The target is a GrlR family regulatory protein from Falsirhodobacter, or possibly one domain of it, and the starting design is a 79-residue minibinder.

Target sequence: MIEGLYHAHFSTDKDQGDGVAYLQDGKLHGGDSAMYYRGTYSVDGDRFEADLEVGCHTENTPITSITGAEVARHKISGTVDGEKVVCKAQTDQSPSVELDLVLTPIA

Starting design: SFEEKLEKAEEISLEEFNEILKEKPEEIFEKAEEGKGQIYAGEDIEVGFEVADEENYILILAIRKEDKKAYYALEKVEN

Computed backbone of the complex, before any changes:
Amino acid sequence: MIEGLYHAHFSTDKDQGDGVAYLQDGKLHGGDSAMYYRGTYSVDGDRFEADLEVGCHTENTPITSITGAEVARHKISGTVDGEKVVCKAQTDQSPSVELDLVLTPIA
Amino acid sequence: SFEEKLEKAEEISLEEFNEILKEKPEEIFEKAEEGKGQIYAGEDIEVGFEVADEENYILILAIRKEDKKAYYALEKVEN
């Protein structure tokens, strides 16, 4: 069952980070200390797909997005592997950048 | 000083933690989107929320990495 609170670990060749995602009823909400995530997801068998808006908070936090843009859209596809979801994400702002993403249940 | 706030917070069960999130997750995450809250992940905090709630209150809700226990507080904000 792919609902509840997940730790999100992102990585590329150059960088990595951690955040939180809450999944319920096809909706995803999440964020970290600098960015927010908002969008939808679906699960069909072991296939996971999501479409996210990722943006910077309005505070004076340093802007540190994967794309360097203020708001970016990420398309996520992955496979449910036990309790985890192992994914790849791509953004329309920097299509050549591919991001690895692993969602692990919290609690 | 989020860790300092957790030292004063009430330990709650993971069941209670999940019930709080499940009730109105949009309100918690929307506060962060508006810049009226903070979300913590990594280092000593598995997940942490510090967000405005109702009139003059800040909701503190977290799971610590060290002990995997959940914490709750509702702090009154004064001028």

The binder's second helix lies across the target's strands: Phe17, Leu21, Pro25 and Phe29 cover target Leu5, Tyr22, His29 and Gly30, while Glu33 forms a salt bridge with target Arg38. From the binder's strands, Ile39 rests against target Gly31 and Asp32, and Val47 and Phe49 meet target Val20.

All structures and binding outcomes here are computed predictions, not laboratory measurements. Each variant carries replacements in the binder and is compared with the template, the best design so far.

## Variant 1

What do Lys5Arg and Val47Ala do?

Result: The modelled interaction is about the same, so the template stays. Binder position 5, in the first helix, makes no lasting contact either way. On the third strand, Ala47 keeps target Val20 but gives up target Leu5 and Ile106, which suggests that valine's extra reach is dispensable.

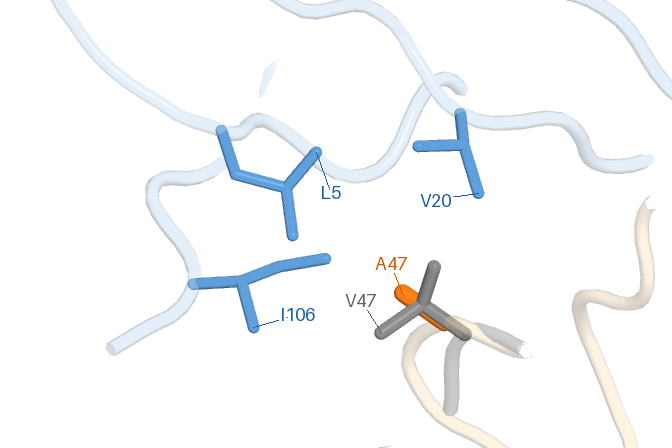
Val47Ala beside target Leu5, Val20 and Ile106, with the old side chain gray, the new one orange and target residues blue. Here and below, any dashes link polar atoms that lie close in one sampled model; the text counts only contacts that most of the models share.

## Variant 2

How does Pro25Ile fare with Ile39Val?

Result: Predicted binding holds level, and neither is kept. Ile25 touches target Tyr22, as proline does. On the second strand, Val39 preserves the backbone hydrogen bond to target Ser33 and adds target Val20, but binder Phe29 loses target Tyr22. Gains and losses may cancel.

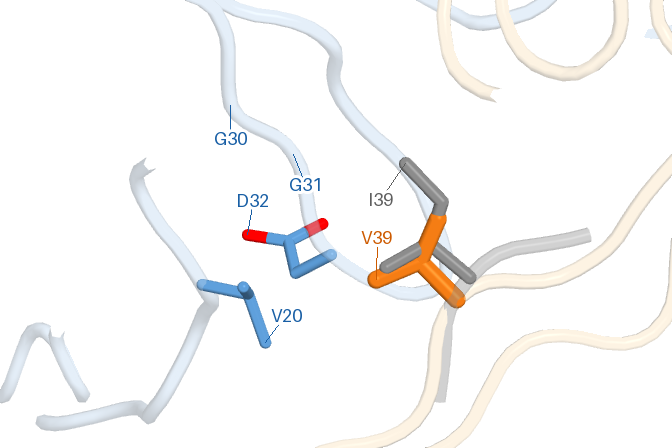
Ile39Val with target Val20, Gly30, Gly31 and Asp32.

## Variant 3

Does Glu26Asp, in the second helix, matter?

Result: The modelled interaction hardly changes, and the template stands. Glutamate only grazes target Lys27 and His29, whereas the shorter aspartate hydrogen-bonds to that histidine. Such a bond may do little more than replace one with water.

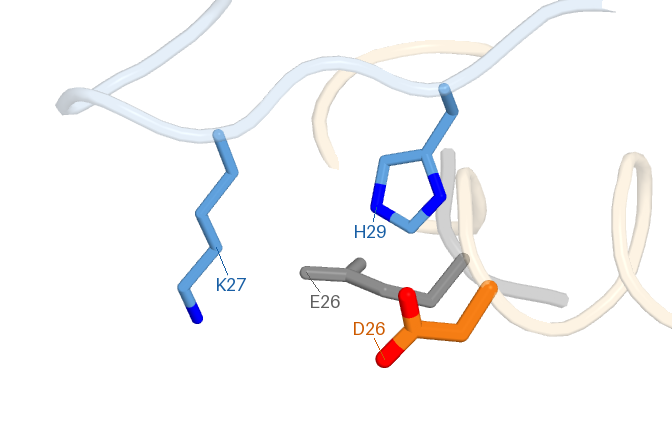
Glu26Asp with target Lys27 and His29.

## Variant 4

What happens when Ala41Val accompanies Val47Ala?

Result: The modelled interaction gets stronger, and this becomes the template. In a binder loop, Val41 extends alanine's contact with target Asp18 and Gly19 to target Val20, while Ala47 only brushes its neighbors. Since Val47Ala brings no gain in variant 1, the added nonpolar bulk at 41 plausibly helps, though the pair may act together.

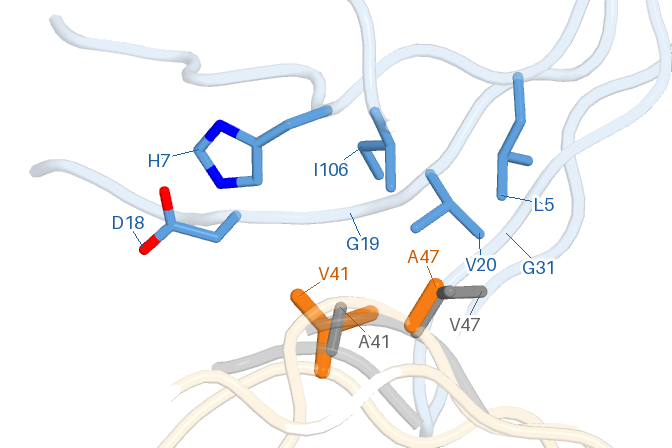
Ala41Val and Val47Ala near target Leu5, Asp18, Gly19, Val20 and Ile106.

## Variant 5

What comes of Lys22Tyr together with Val41Ala?

Result: No clear change is predicted, so the template remains. The new helix tyrosine lies against the target's own Tyr22 and hydrogen-bonds to the backbone of target Leu5, where lysine has only glancing contacts nearby. Ala41 lets go of target Val20, so one replacement may offset the other.

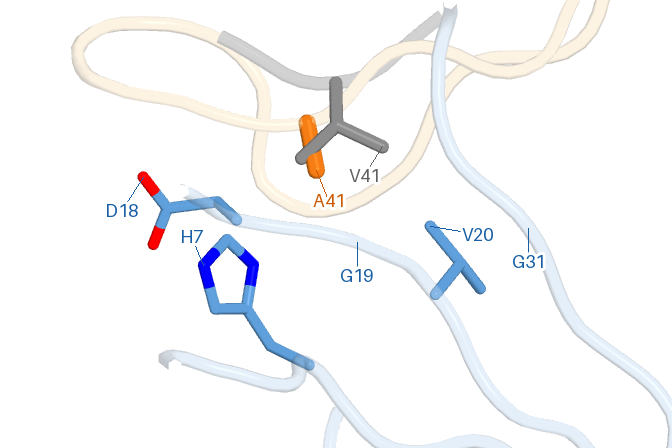
Val41Ala with target Asp18, Gly19 and Val20.

## Variant 6

How does the binder respond to Phe17Asn and Ala47Tyr?

Result: The modelled interaction gets much weaker, and both are dropped. No reliable bound arrangement emerges, so the new contacts are unknown. Polar asparagine removes the ring that covers target Leu5, and tyrosine may crowd the space beside target Val20 and Ile106. Either could be responsible.

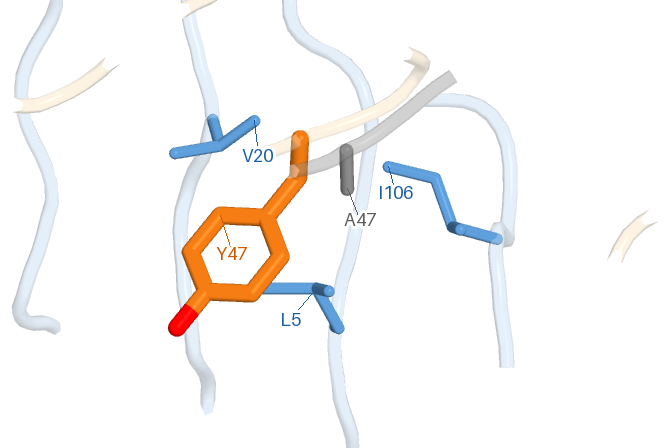
Ala47Tyr with target Leu5, Val20 and Ile106.

## Variant 7

What does Ala32Ile do on its own?

Result: It strengthens the modelled interaction and joins the template. From the second helix, alanine scarcely reaches target His57, while isoleucine settles against it, probably burying more surface. Binder Gln38 also gains a hydrogen bond to the backbone of target Ser33.

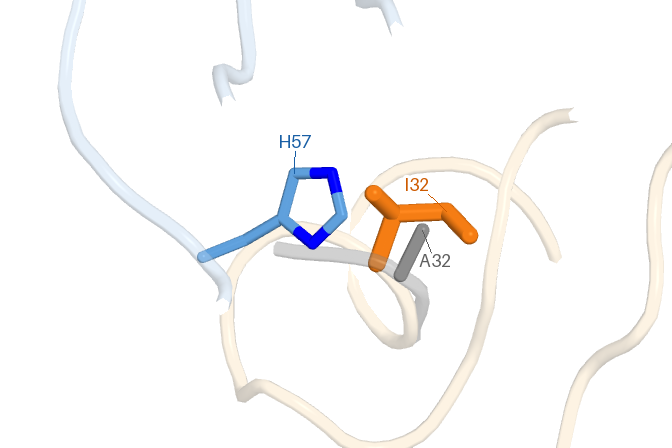
Ala32Ile beside target His57.

## Variant 8

What follows from Ile32Val with Phe49Trp?

Result: Binding is predicted to weaken, and the template stays. Val32 still meets target His57, though with a smaller side chain. On the third strand, Trp49 contacts target Leu5 in place of Val20, which binder Ile39 also loses. Uncovering that valine may be costly, but neither replacement is isolated.

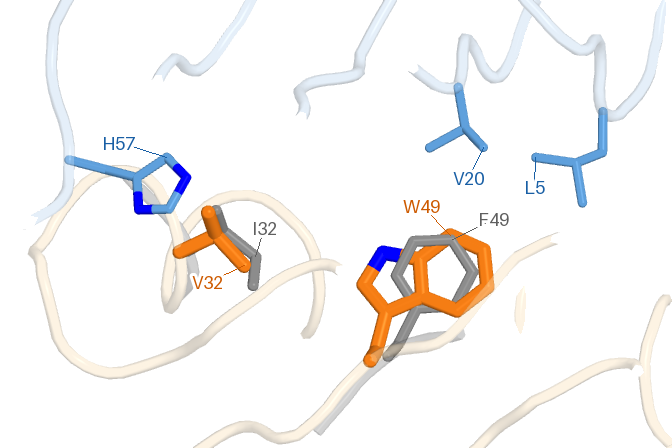
Phe49Trp and Ile32Val with target Leu5, Val20 and His57.

## Variant 9

How do Gln38Asn and Ile39Lys fare on the second strand?

Result: The modelled interaction weakens sharply, so neither is kept. The shorter Asn38 loses the hydrogen bond to target Ser33. Lys39 leaves target Val20 and lies along target Gly30, Gly31 and Asp32 without a salt bridge. Burying a charge there is probably unfavorable.

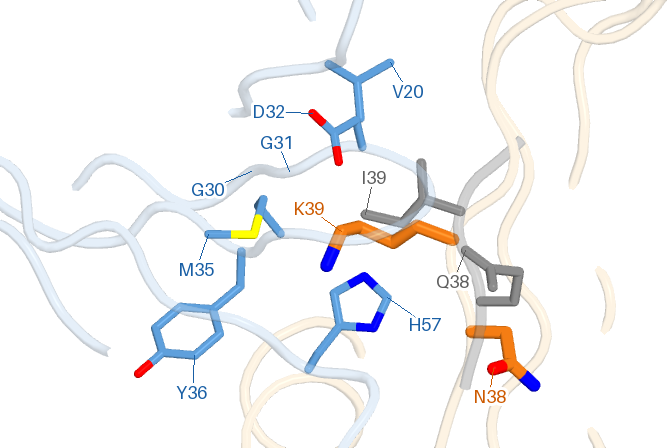
Ile39Lys and Gln38Asn near target Val20, Gly30, Gly31 and Asp32.

## Variant 10

What is the effect of Glu33Val?

Result: Predicted binding is essentially unchanged, as is the template. Valine cannot form the salt bridge with target Arg38, yet it still rests against that residue and target Tyr36. Nonpolar contact seems to serve as well as the charge pair.

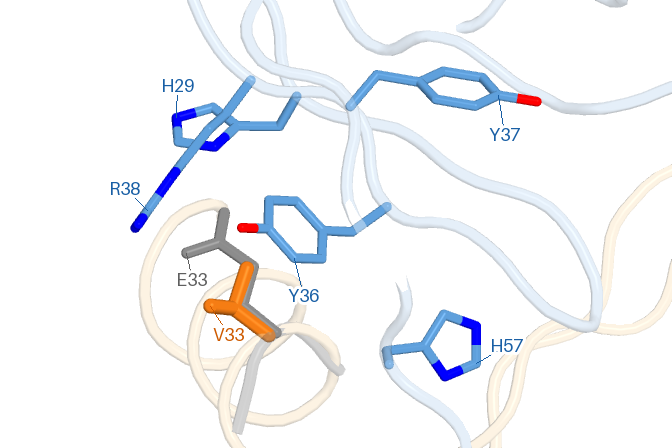
Glu33Val with target Tyr36 and Arg38.

## Variant 11

And Glu33Tyr combined with Ile39Gly?

Result: A far weaker modelled interaction leaves the template in place. Tyr33 keeps target Tyr36 and Arg38, trading the salt bridge for a hydrogen bond to target His29. Gly39 makes backbone hydrogen bonds with target Asp32 and Ser33 but has no side chain to cover target Val20 and Gly31. That loss is a likely cause, although tyrosine may contribute.

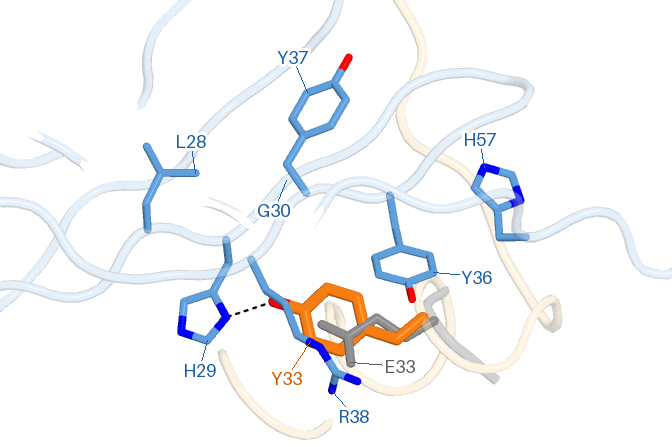
Glu33Tyr with target His29, Tyr36 and Arg38.

## Variant 12

What does Pro25Val do alongside Glu33Val?

Result: The modelled interaction gets stronger, and both enter the template. Val25 touches target His29 as well as Tyr22, while Val33 stays against target Tyr36 and Arg38. Glu33Val alone is neutral, which points to Val25 or the combination. Simply removing proline may not suffice, since variant 2, with isoleucine there, shows no gain.

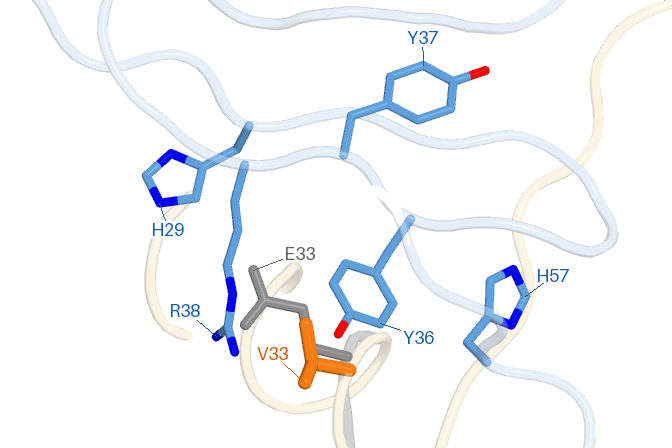
Glu33Val near target His29, Tyr36 and Arg38.

## Variant 13

Do Glu3Tyr and Ala52Glu make a difference?

Result: The modelled interaction stays about level, and neither is adopted. These binder positions, in the first helix and third strand, make no persistent target contact before or after.

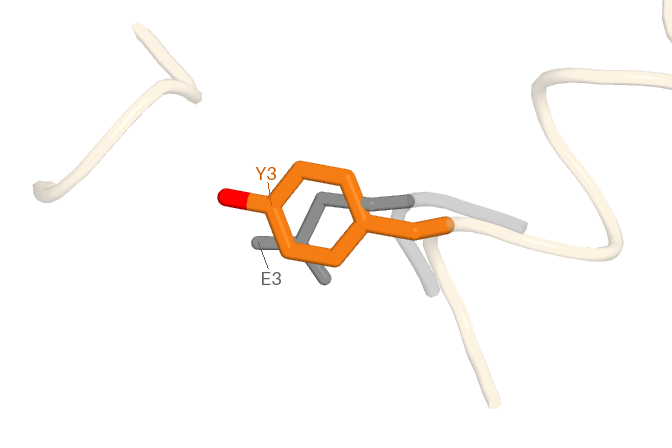
Glu3Tyr, with no target residue near enough to draw.

## Variant 14

What about Gln38Asn with Glu78Gln?

Result: Predicted binding is much the same, so the template holds. Asn38 again loses target Ser33, and binder position 78 stays clear of the interface. The hydrogen bond thus looks dispensable, making Lys39 the likelier problem in variant 9.

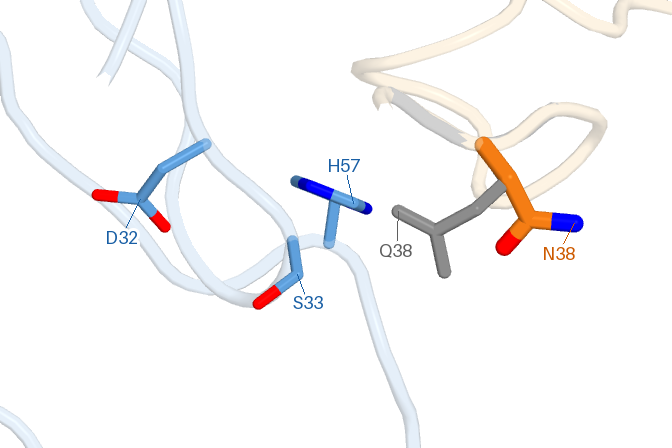
Gln38Asn near target Asp32 and Ser33.

## Variant 15

How does Asn18Leu fare with Glu26Asp?

Result: The modelled interaction gets weaker, and both are set aside. Leu18, in the second helix, firms up a faint contact with target Ala107. Asp26 retains a salt bridge with target Lys27 and adds a hydrogen bond to target His29. However, binder Leu21 loses target Leu5, and binder Gln38 loses target Ser33. The binder may shift unfavorably, but the contacts do not settle the cause.

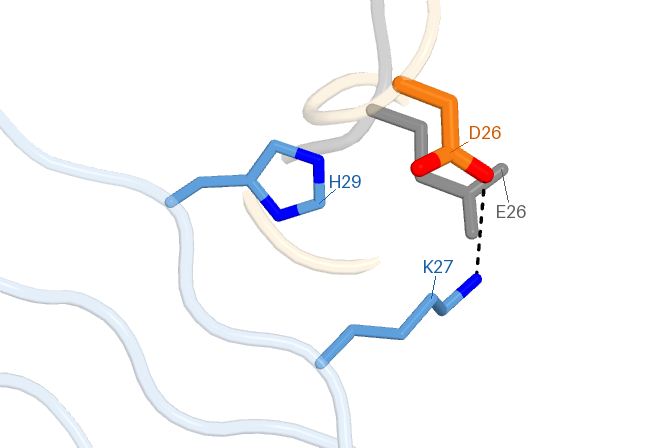
Glu26Asp with target Lys27 and His29.

## Variant 16

What does the charge reversal Glu50Lys do?

Result: The modelled interaction shows no real change, and the template stays. Although this third-strand position adjoins binder Phe49, neither side chain engages the target.

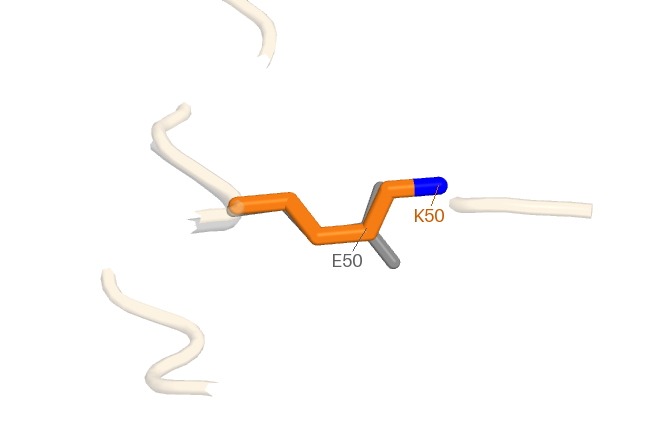
Glu50Lys, with no target residue close enough to show.

## What the target wants

The best design is variant 12, carrying Pro25Val, Ala32Ile, Glu33Val, Ala41Val and Val47Ala. Its modelled interaction is far stronger than the starting design's, and its interface is predicted with confidence.

Final design: SFEEKLEKAEEISLEEFNEILKEKVEEIFEKIVEGKGQIYVGEDIEAGFEVADEENYILILAIRKEDKKAYYALEKVEN

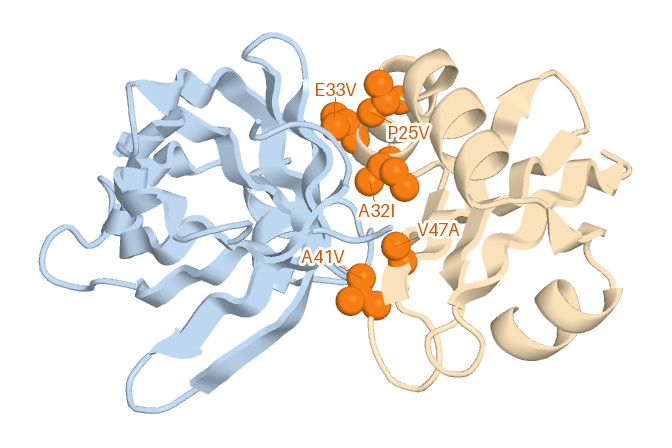
The whole final complex, with the target pale blue, the binder pale orange and side chains that differ from the start as orange spheres.

The predictions favor a largely nonpolar helix face: binder Phe17 and Leu21 over target Leu5, Val25 and Phe29 around target Tyr22, His29 and Gly30, and Ile32 against target His57, the clearest single gain. Binder position 33 accepts valine or glutamate beside target Tyr36 and Arg38.

On the binder's strands and loop, they favor a branched nonpolar residue at 39 over target Gly31 and Asp32, valine at 41 by target Asp18 and Gly19, a small residue at 47, and phenylalanine at 49 against target Val20.

The largest predicted losses come with lysine or glycine at binder position 39, or with asparagine at 17 plus tyrosine at 47. These are best avoided, though each appears only in a pair. Extra hydrogen bonds and replacements away from the interface bring no clear predicted benefit.